# Editing an antibody Fv against a phage protein

The target is a phage protein: MTAAVGFPDAEQVAENLLADLGYACKWLPDDLEANLPVLLVTRIGGTDDGVTDRAEVQVDVWHVDRPQAWALASKVRDRINVLASGGDVAGVWVDHARVLVAGQQIPTENPDDRRVVQTVRIDMRPPL

The starting Fv, with heavy (HC) and light (LC) chains each numbered sequentially: VH: QVQLQQSGPELVRPGASVKMSCKASGYTISRYATHWVKQRPGQALEWIGMIKSKNGLLTLNQKFRGKATLNVDKSSNTAYMQLSSLTSEDSAVYYCARFAFDSQYWGQGTTLTVSS VL: DIQMTQSPASLSASVGETVTITCRASENINDYLTWYQQKQGKSPQLLVYNADNLAEGVPSRFSGSGSGTQFSLKINSLQPEDFGGYFCQHDLSYPLTFGGGTKLEVK

A model of the two together, with the target as the first chain:
């Protein structure tokens, strides 16, 4: 039985896009400090219409301090922006990508100044 | 301490294939992408691609599609690159590396000579 | 692909001199330019990331500058250990591409 052809894995595409920047992952490592900088990709939403999957992916970055975390987040944003007119990521054609929610640090009772969060959208179709 | 140890020099004939290794120590190789870079004298370095796992954590420069095949063996903590259909243009030093935003680790390089 | 054009290809200088190496990208790469040093027979070593940030352990006599398409590496007061190869690389997008290199030789 041949596997059904479906939409590319948006988390995999995001991980491949960022893999040279540090520890890009779908699951946080047990020892975050030992693996800095860390880039966590998580699909948090988006829908498909049967032709195009419009995935919403959260990208969390951690580095050793606040300036480096923001610098890393800026590089993530700019890589996403390269895909605004389409591009190939590890053999997957991305039709369009953009930042939905710009970098921010989440105000919680225990905020981490070394973490910056973005939400991006990645539009993909099944491989031909 | 993070180190990448590459296999020794290779002398091969045109048309053959060769497989090189890059053994990681000080970290688990499948946690980071392993990059491969070609260096010919008098020419710019060329990025061949990277691999973390063959299940989609693999990016290959289009120039090397059909030429280079990348693999990782978790049990031996070793990355591999195979080059096929060798020609004299493939004679070069090949490096493996681990990149990050502000740090890098490089292997010592593997010299490949393709000669008739 | 983004092409990186580096100049000069070779450069002769004396200890104590200040030299500048330049790198041009074929399109805007923001500040995502990396500089390497490579001694003969050795693997590349990271000097500068993101155009102007010195990597850990790199002496302050090295400095990077530039953005967009034009970048420079400056080495103040050359030391004997600074002679060797230098090249740039962009990491805005894949494929990663490198400049042709500059050989810095003692005069």
């Amino acid at each position: 039985m041949t596997a059904a052809v479906g939409f590319p894995d948006a988390e995999q595409v995001a991980e491949n896009l960022l893999a040279d920047l540090g520890y890009a992952c779908k699951w946080l490592p047990d020892d975050l400090e030992a693996n800095l900088p860390v880039l966590l990709v998580t699909r948090i939403g988006g829908t498909d219409d049967g032709v195009t999957d419009r995935a919403e992916v959260q990208v969390d970055v951690w580095h050793v301090d606040r300036p480096q975390a923001w610098a890393l987040a800026s590089k993530v944003r700019d890589r996403i922006n390269v895909l605004a007119s389409g591009g190939d990521v590890a053999g997957v054609w991305v039709d369009h990508a953009r930042v939905l929610v710009a970098g921010q640090q989440i105000p919680t009772e225990n905020p981490d100044d070394r973490r910056v969060v973005q939400t991006v959208r990645i539009d993909m179709r099944p491989p031909l | 301490q993070v180190q990448l140890q590459q296999s020794g020099p290779e002398l091969v004939r045109p048309g053959a294939s060769v497989k090189m290794s890059c053994k990681a120590s000080g970290y688990t190789i499948s946690r980071y992408a392993t990059h491969w870079v070609k260096q010919r004298p008098g020419q710019a370095l060329e990025w061949i691609g990277m691999i973390k796992s063959k299940n989609g954590l693999l990016t290959l420069n289009q120039k090397f599609r059909g030429k280079a095949t990348l693999n990782v063996d978790k049990s031996s903590n070793t990355a591999y690159m195979q080059l096929s259909s060798l020609t004299s243009e493939d004679s070069a030093v090949y490096y493996c590396a681990r990149f990050a935003f502000d740090s890098q680790y490089w292997g010592q390089g593997t010299t490949l000579t393709v000669s008739s | 692909d983004i092409q990186m054009t580096q100049s000069p290809a070779s450069l002769s200088a004396s200890v104590g001199e200040t030299v500048t190496i330049t790198c041009r990208a074929s399109e805007n790469i923001n500040d995502y330019l990396t500089w390497y040093q490579q001694k003969q027979g050795k693997s590349p070593q990271l000097l500068v990331y993101n155009a102007d940030n010195l990597a850990e352990g790199v002496p302050s006599r090295f400095s990077g500058s530039g953005s967009g398409t034009q970048f420079s590496l400056k080495i103040n007061s050359l030391q004997p250990e600074d002679f060797g190869g230098y090249f740039c690389q962009h990491d805005l997008s894949y494929p990663l591409t490198f400049g042709g290199g500059t050989k810095l030789e003692v005069k």

All structures and binding changes here are computed predictions, not measurements.

## 1. HC A33V + K52L

Does HC A33V + K52L affect how the Fv binds? It seems to: predicted binding improves, and this variant becomes the running best.

In CDR-H1, the larger valine keeps alanine's contact with target A19 and also reaches D20. In CDR-H2, leucine only grazes A19, giving up lysine's salt bridge to target E15 and hydrogen bond to the A24 backbone. HC K54 takes over both, and HC N55 gains a hydrogen bond to target N16. Neither edit can be credited alone.

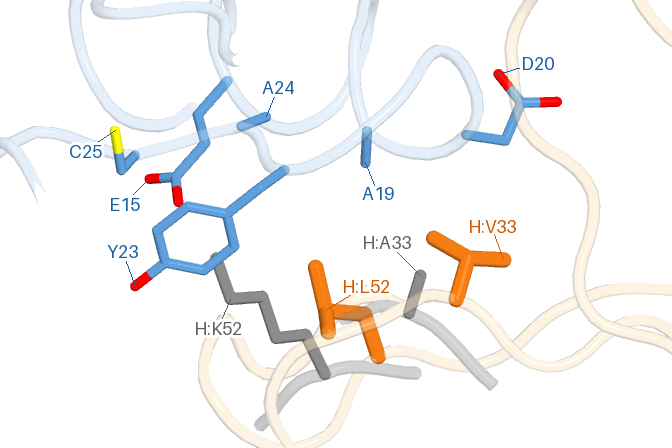
HC A33V + K52L near target E15, A19, D20 and A24, with old side chains gray, new ones orange and target residues blue. Throughout, dashed lines are the polar contacts of just the one model drawn; the text follows the consensus of the predictions, so the two can differ.

## 2. HC V33E

Does HC V33E tend to improve or spoil binding? It is predicted to spoil it badly.

Valine rests against target A19 and D20, whereas the glutamate variant has no reliable placement. A longer, negative side chain beside D20 probably brings repulsion and crowding.

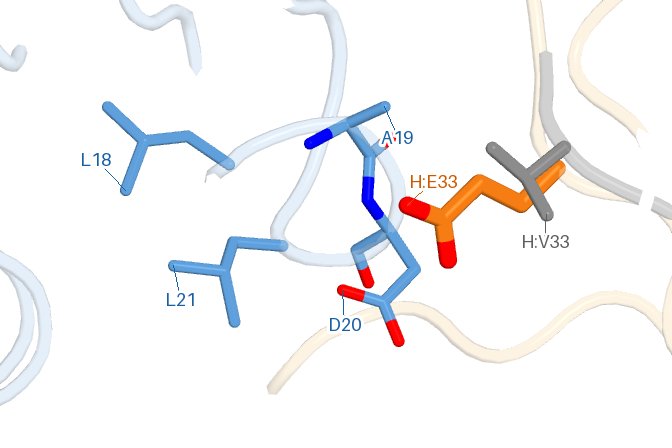
HC V33E laid onto the earlier pose, near target A19 and D20.

## 3. LC N30P

Does LC N30P make this a weaker binder? Yes, a weaker one is predicted.

Both asparagine and proline merely brush target D78, so the contacts do not explain the loss. Proline may restrict the shape of CDR-L1.

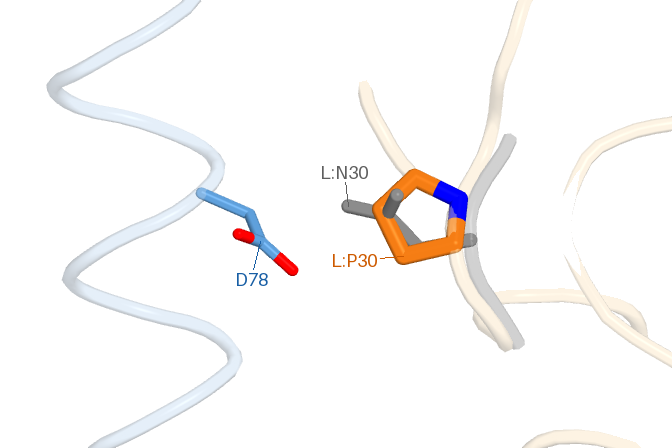
LC N30P beside target D78.

## 4. HC F101Y + LC Y32K

Could HC F101Y + LC Y32K weaken the interaction? Yes, the prediction is far weaker binding.

HC F101, in CDR-H3, lies against target A71, L72 and K75 and forms a backbone-to-backbone hydrogen bond with L21. LC Y32, in CDR-L1, covers target K75 and D78. The variant cannot be placed with confidence, and either the added hydroxyl or the new positive charge could be responsible.

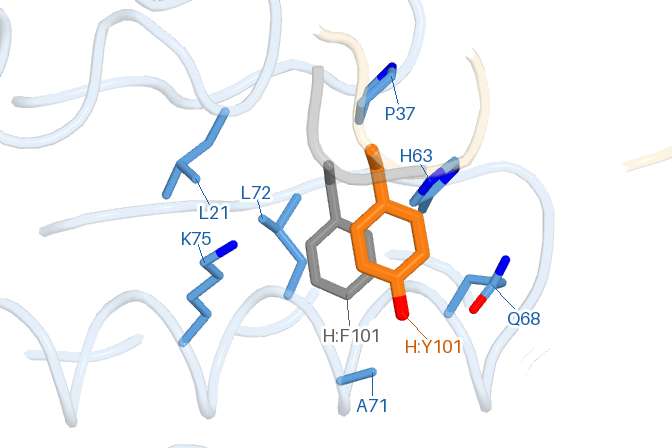
HC F101Y laid onto the earlier pose, near target L21, A71, L72 and K75.

## 5. LC D91N

Does LC D91N affect binding? It seems to: predicted binding weakens sharply.

This CDR-L3 aspartate forms a salt bridge with target K75, and its backbone hydrogen-bonds to R79. Asparagine manages only a hydrogen bond to K75. The two side chains are nearly the same shape, so the likely cause is losing the charge without gaining packing in return.

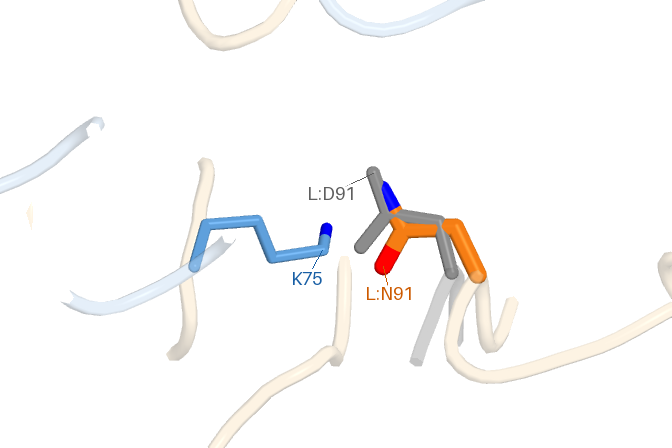
LC D91N beside target K75.

## 6. HC F101I

Does HC F101I tend to help or harm binding? In the prediction, it harms it.

Isoleucine still touches target L72 but loses A71, K75 and the backbone bond to L21. HC Y32 also leaves target G22, and HC D102 loses its hydrogen bond to target Q68. A short, branched side chain apparently cannot fill the space of the flat ring.

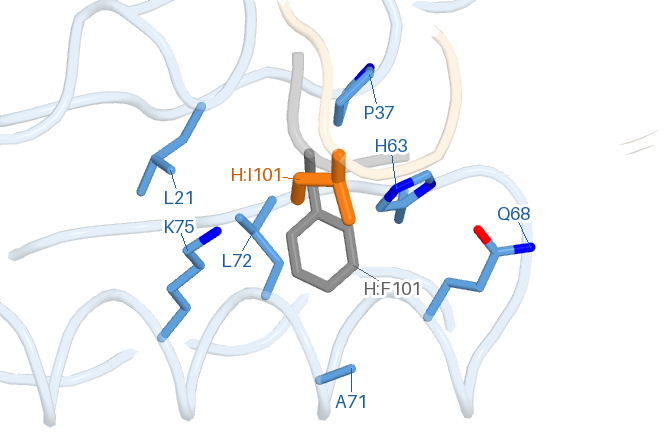
HC F101I near target L21, A71, L72 and K75.

## 7. HC F101L

Does HC F101L make this a weaker binder? Yes, it is expected to be much weaker.

Leucine likewise keeps only target L72, with the same neighboring losses at G22 and Q68. LC Y94 gains contact with target D20, to little avail. Hydrophobicity alone seems insufficient at HC 101, though the contacts do not show why leucine fares worse than isoleucine.

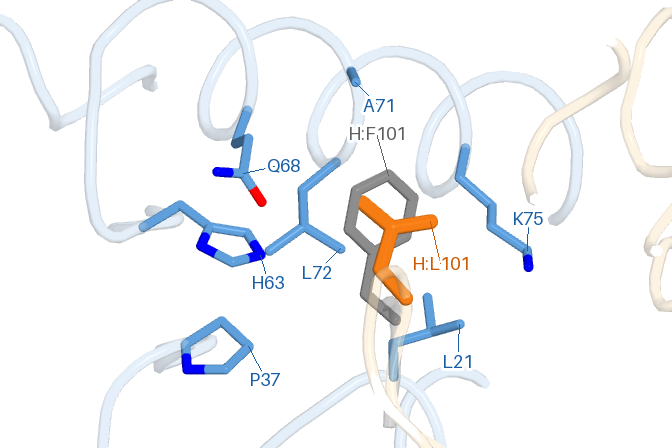
HC F101L near target L21, A71, L72 and K75.

## 8. LC Y32Q + Y94E

Could LC Y32Q + Y94E weaken the interaction? Yes, a large loss is predicted.

LC Y32 sits against target K75 and D78, while LC Y94, in CDR-L3, hydrogen-bonds to target D20. With both replaced, no dependable binding arrangement emerges. Glutamate facing D20 would plausibly be repelled, but the effects of the two edits cannot be separated.

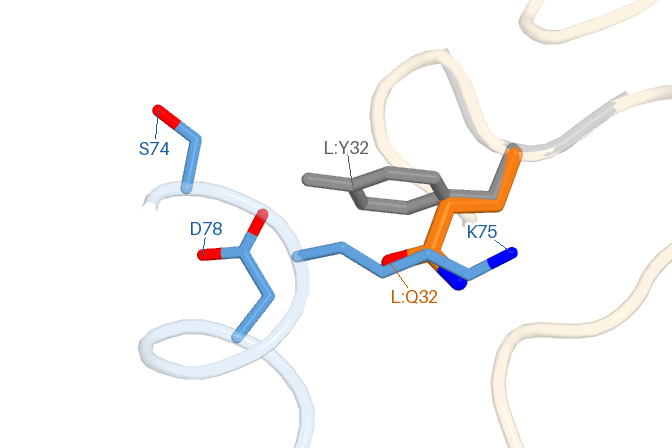
LC Y32Q laid onto the earlier pose, near target S74, K75 and D78.

## 9. LC N50W

Does LC N50W affect binding? It seems to: modelled binding weakens greatly.

This CDR-L2 asparagine makes only glancing contact with target K75, yet tryptophan leaves the complex without a trustworthy pose. There may be no room for so large a ring against the target helix.

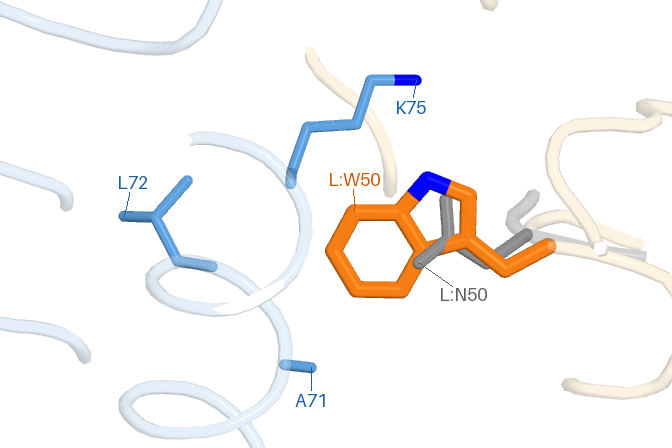
LC N50W near target A71, L72 and K75.

## 10. LC D91K + L92Q

Does LC D91K + L92Q tend to improve or spoil binding? It is predicted to spoil it severely.

The running best pairs LC D91 with target K75 and sets LC L92 against target V82. The variant's placement is uncertain. Lysine would bring positive charge toward target K75 and R79, and glutamine would put a polar group against valine, so both edits are suspect.

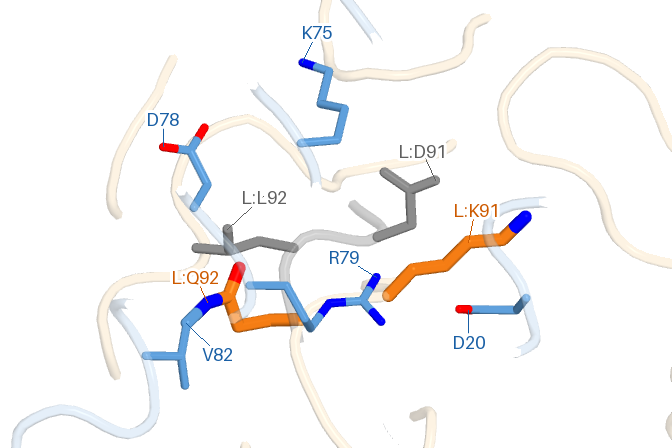
LC D91K + L92Q near target K75, R79 and V82.

## 11. LC Y32K

Does LC Y32K alone make this a weaker binder? Yes, far weaker by prediction.

Tyrosine's contacts with target K75 and D78 give way to an unresolved pose. Lysine could in principle pair with D78, but repulsion from K75 may dominate. This edit is enough to account for the loss in variant 4, leaving the effect of HC F101Y unknown.

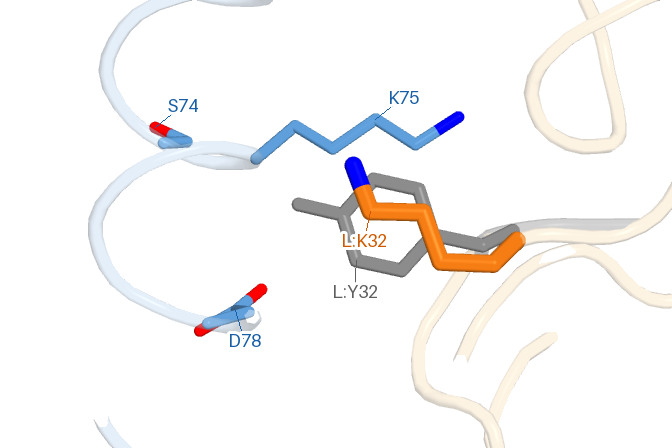
LC Y32K laid onto the earlier pose, near target S74, K75 and D78.

## 12. HC K54R

Could HC K54R weaken the interaction? Unlikely; it is predicted to strengthen it, and this variant becomes the running best.

Arginine in CDR-H2 does everything lysine did: it forms a salt bridge with target E15, lies against Y23 and hydrogen-bonds to the A24 backbone. Elsewhere, HC H35 gains a hydrogen bond to target D20. Arginine's broad, flat charged group may fit better between the helix and the neighboring strand.

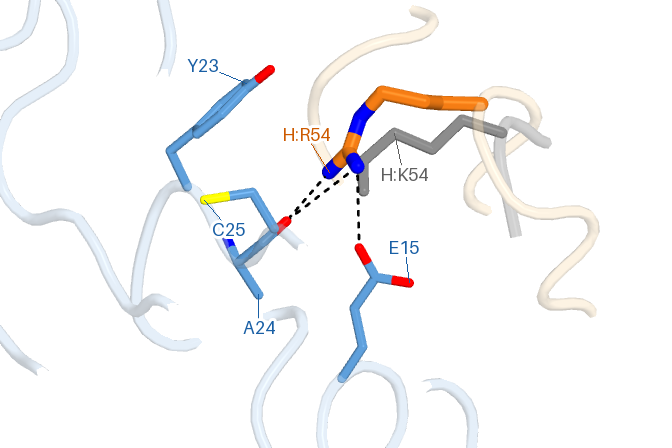
HC K54R near target E15, Y23 and A24.

## 13. LC D91W

Does LC D91W affect binding? It doesn't appear to: the prediction is about level, so aspartate stays.

Tryptophan trades the salt bridge for packing against target L21 and K75, keeping the backbone bond to R79. LC D31 now pairs with K75, LC N50 hydrogen-bonds to it, and LC N30 meets target D78. Meanwhile, contacts with target Q12, Q68 and S74 drop away. The new packing and replacement salt bridge may supply the compensation that asparagine lacked.

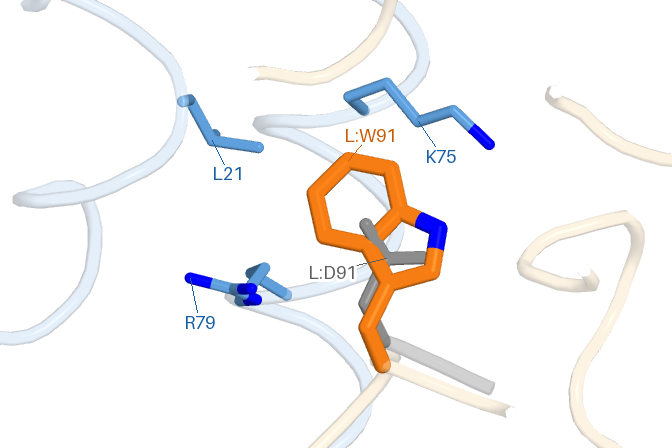
LC D91W near target L21, K75 and R79.

## 14. HC N55K + F101M

Does HC N55K + F101M tend to help or harm binding? It is predicted to harm it greatly.

In CDR-H2, asparagine touches target Q12 and hydrogen-bonds to E15 and N16. Lysine forms a salt bridge with E15 but loses Q12 and N16 and approaches the like-charged target K26. Methionine at HC 101 retains only target L72, echoing isoleucine and leucine. HC H35 loses target D20 and HC D102 its hydrogen bond to target H63, although HC R31 gains one to target N35. Either edit may contribute.

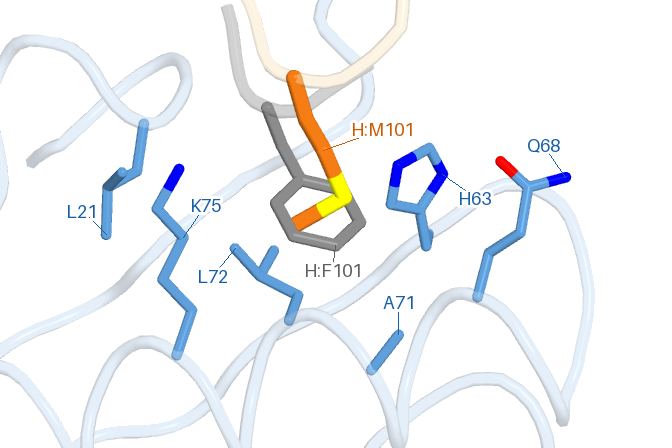
HC F101M near target L21, A71, L72 and K75.

## 15. LC Y32S

Does LC Y32S make this a weaker binder? Not weaker; it is predicted to be stronger, and becomes the running best.

Tyrosine here covers target K75 and D78 and hydrogen-bonds to D78 and the S74 and K75 backbone. Serine simply hydrogen-bonds to K75. However, LC N30 now settles against D78, and the LC D91 backbone gains a hydrogen bond to K75. A small, neutral side chain may let the loops sit closer to the helix, without lysine's length or charge.

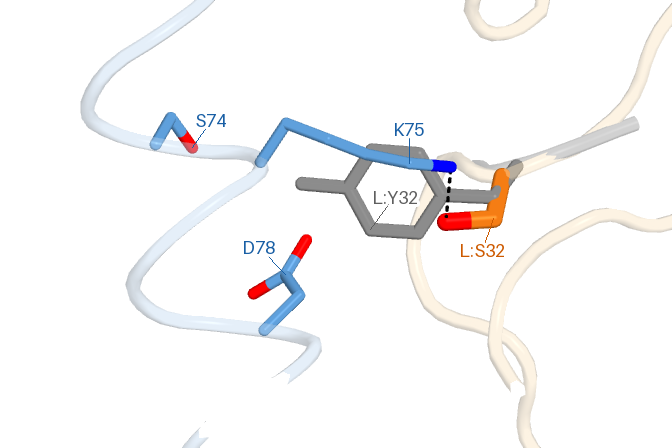
LC Y32S near target S74, K75 and D78.

## 16. HC H35Y

Could HC H35Y weaken the interaction? Yes, the model suggests it does.

Both CDR-H1 side chains touch and hydrogen-bond to target D20, and the variant adds packing from HC M50 to D20 and HC F101 to target L21. But F101 loses its backbone bond to L21 and its contact with target A71. LC D91 loses its backbone bond to target K75, and LC D31 nears the like-charged target D78. The larger ring probably shifts the surrounding interface.

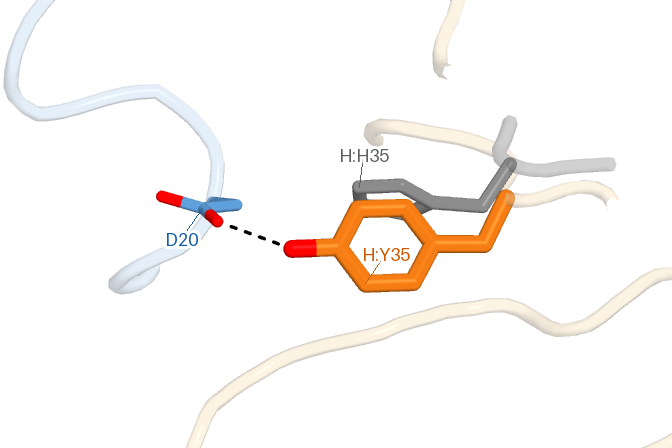
HC H35Y beside target D20.

## 17. LC L92I

Does LC L92I affect binding? It doesn't appear to in the prediction, so leucine stays.

Both isomers rest against target D78 and V82, suggesting that either shape fits. HC Y32 gains contact with target G22, while LC D91 loses its backbone bond to target K75 and LC D31 approaches the like-charged D78.

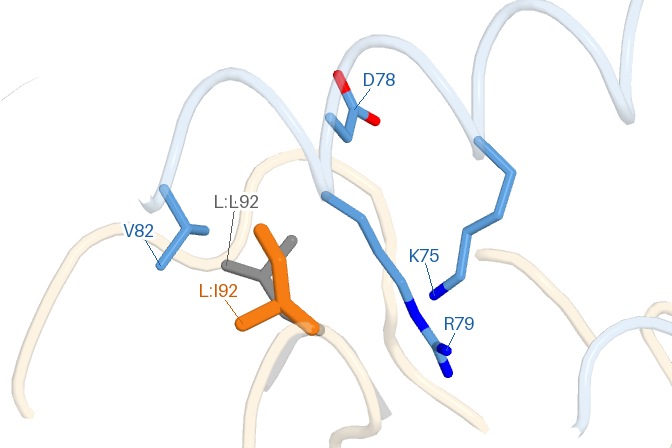
LC L92I near target D78 and V82.

## The resulting design

The best design is variant 15, carrying HC A33V + K52L + K54R and LC Y32S: VH: QVQLQQSGPELVRPGASVKMSCKASGYTISRYVTHWVKQRPGQALEWIGMILSRNGLLTLNQKFRGKATLNVDKSSNTAYMQLSSLTSEDSAVYYCARFAFDSQYWGQGTTLTVSS VL: DIQMTQSPASLSASVGETVTITCRASENINDSLTWYQQKQGKSPQLLVYNADNLAEGVPSRFSGSGSGTQFSLKINSLQPEDFGGYFCQHDLSYPLTFGGGTKLEVK

Its modelled interface is confident, and it is predicted to bind far better than the start.

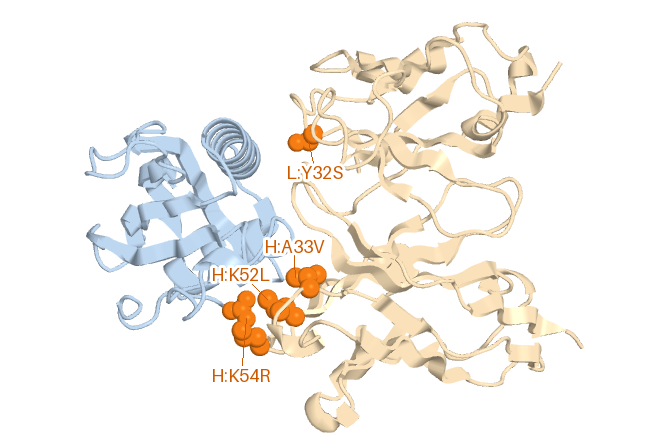
The final complex, with the target pale blue, the binder pale orange and side chains that differ from the start as orange spheres.

## What this target wants

Around target E15 to A24, the predictions favor arginine at HC 54 to link E15 with the strand, and asparagine at HC 55 to bond with E15 and N16. Compact, hydrophobic valine suits HC 33 against A19 and D20. Target D20 takes hydrogen bonds from HC H35 and LC Y94, so avoid nearby acids, and prefer histidine to the bulkier tyrosine at HC 35.

Against target A71, L72 and K75, the predictions favor phenylalanine at HC 101. Each non-aromatic replacement tried keeps only L72 and loses the backbone bond to target L21.

Further along that helix, they favor small, polar serine at LC 32 and aspartate at LC 91, which pairs with target K75 and R79 in the final design. Tryptophan is a comparable option at LC 91, but asparagine is not. Leucine or isoleucine suits LC 92 against target V82. The predictions discourage lysine facing target K75, tryptophan at LC 50 and proline at LC 30.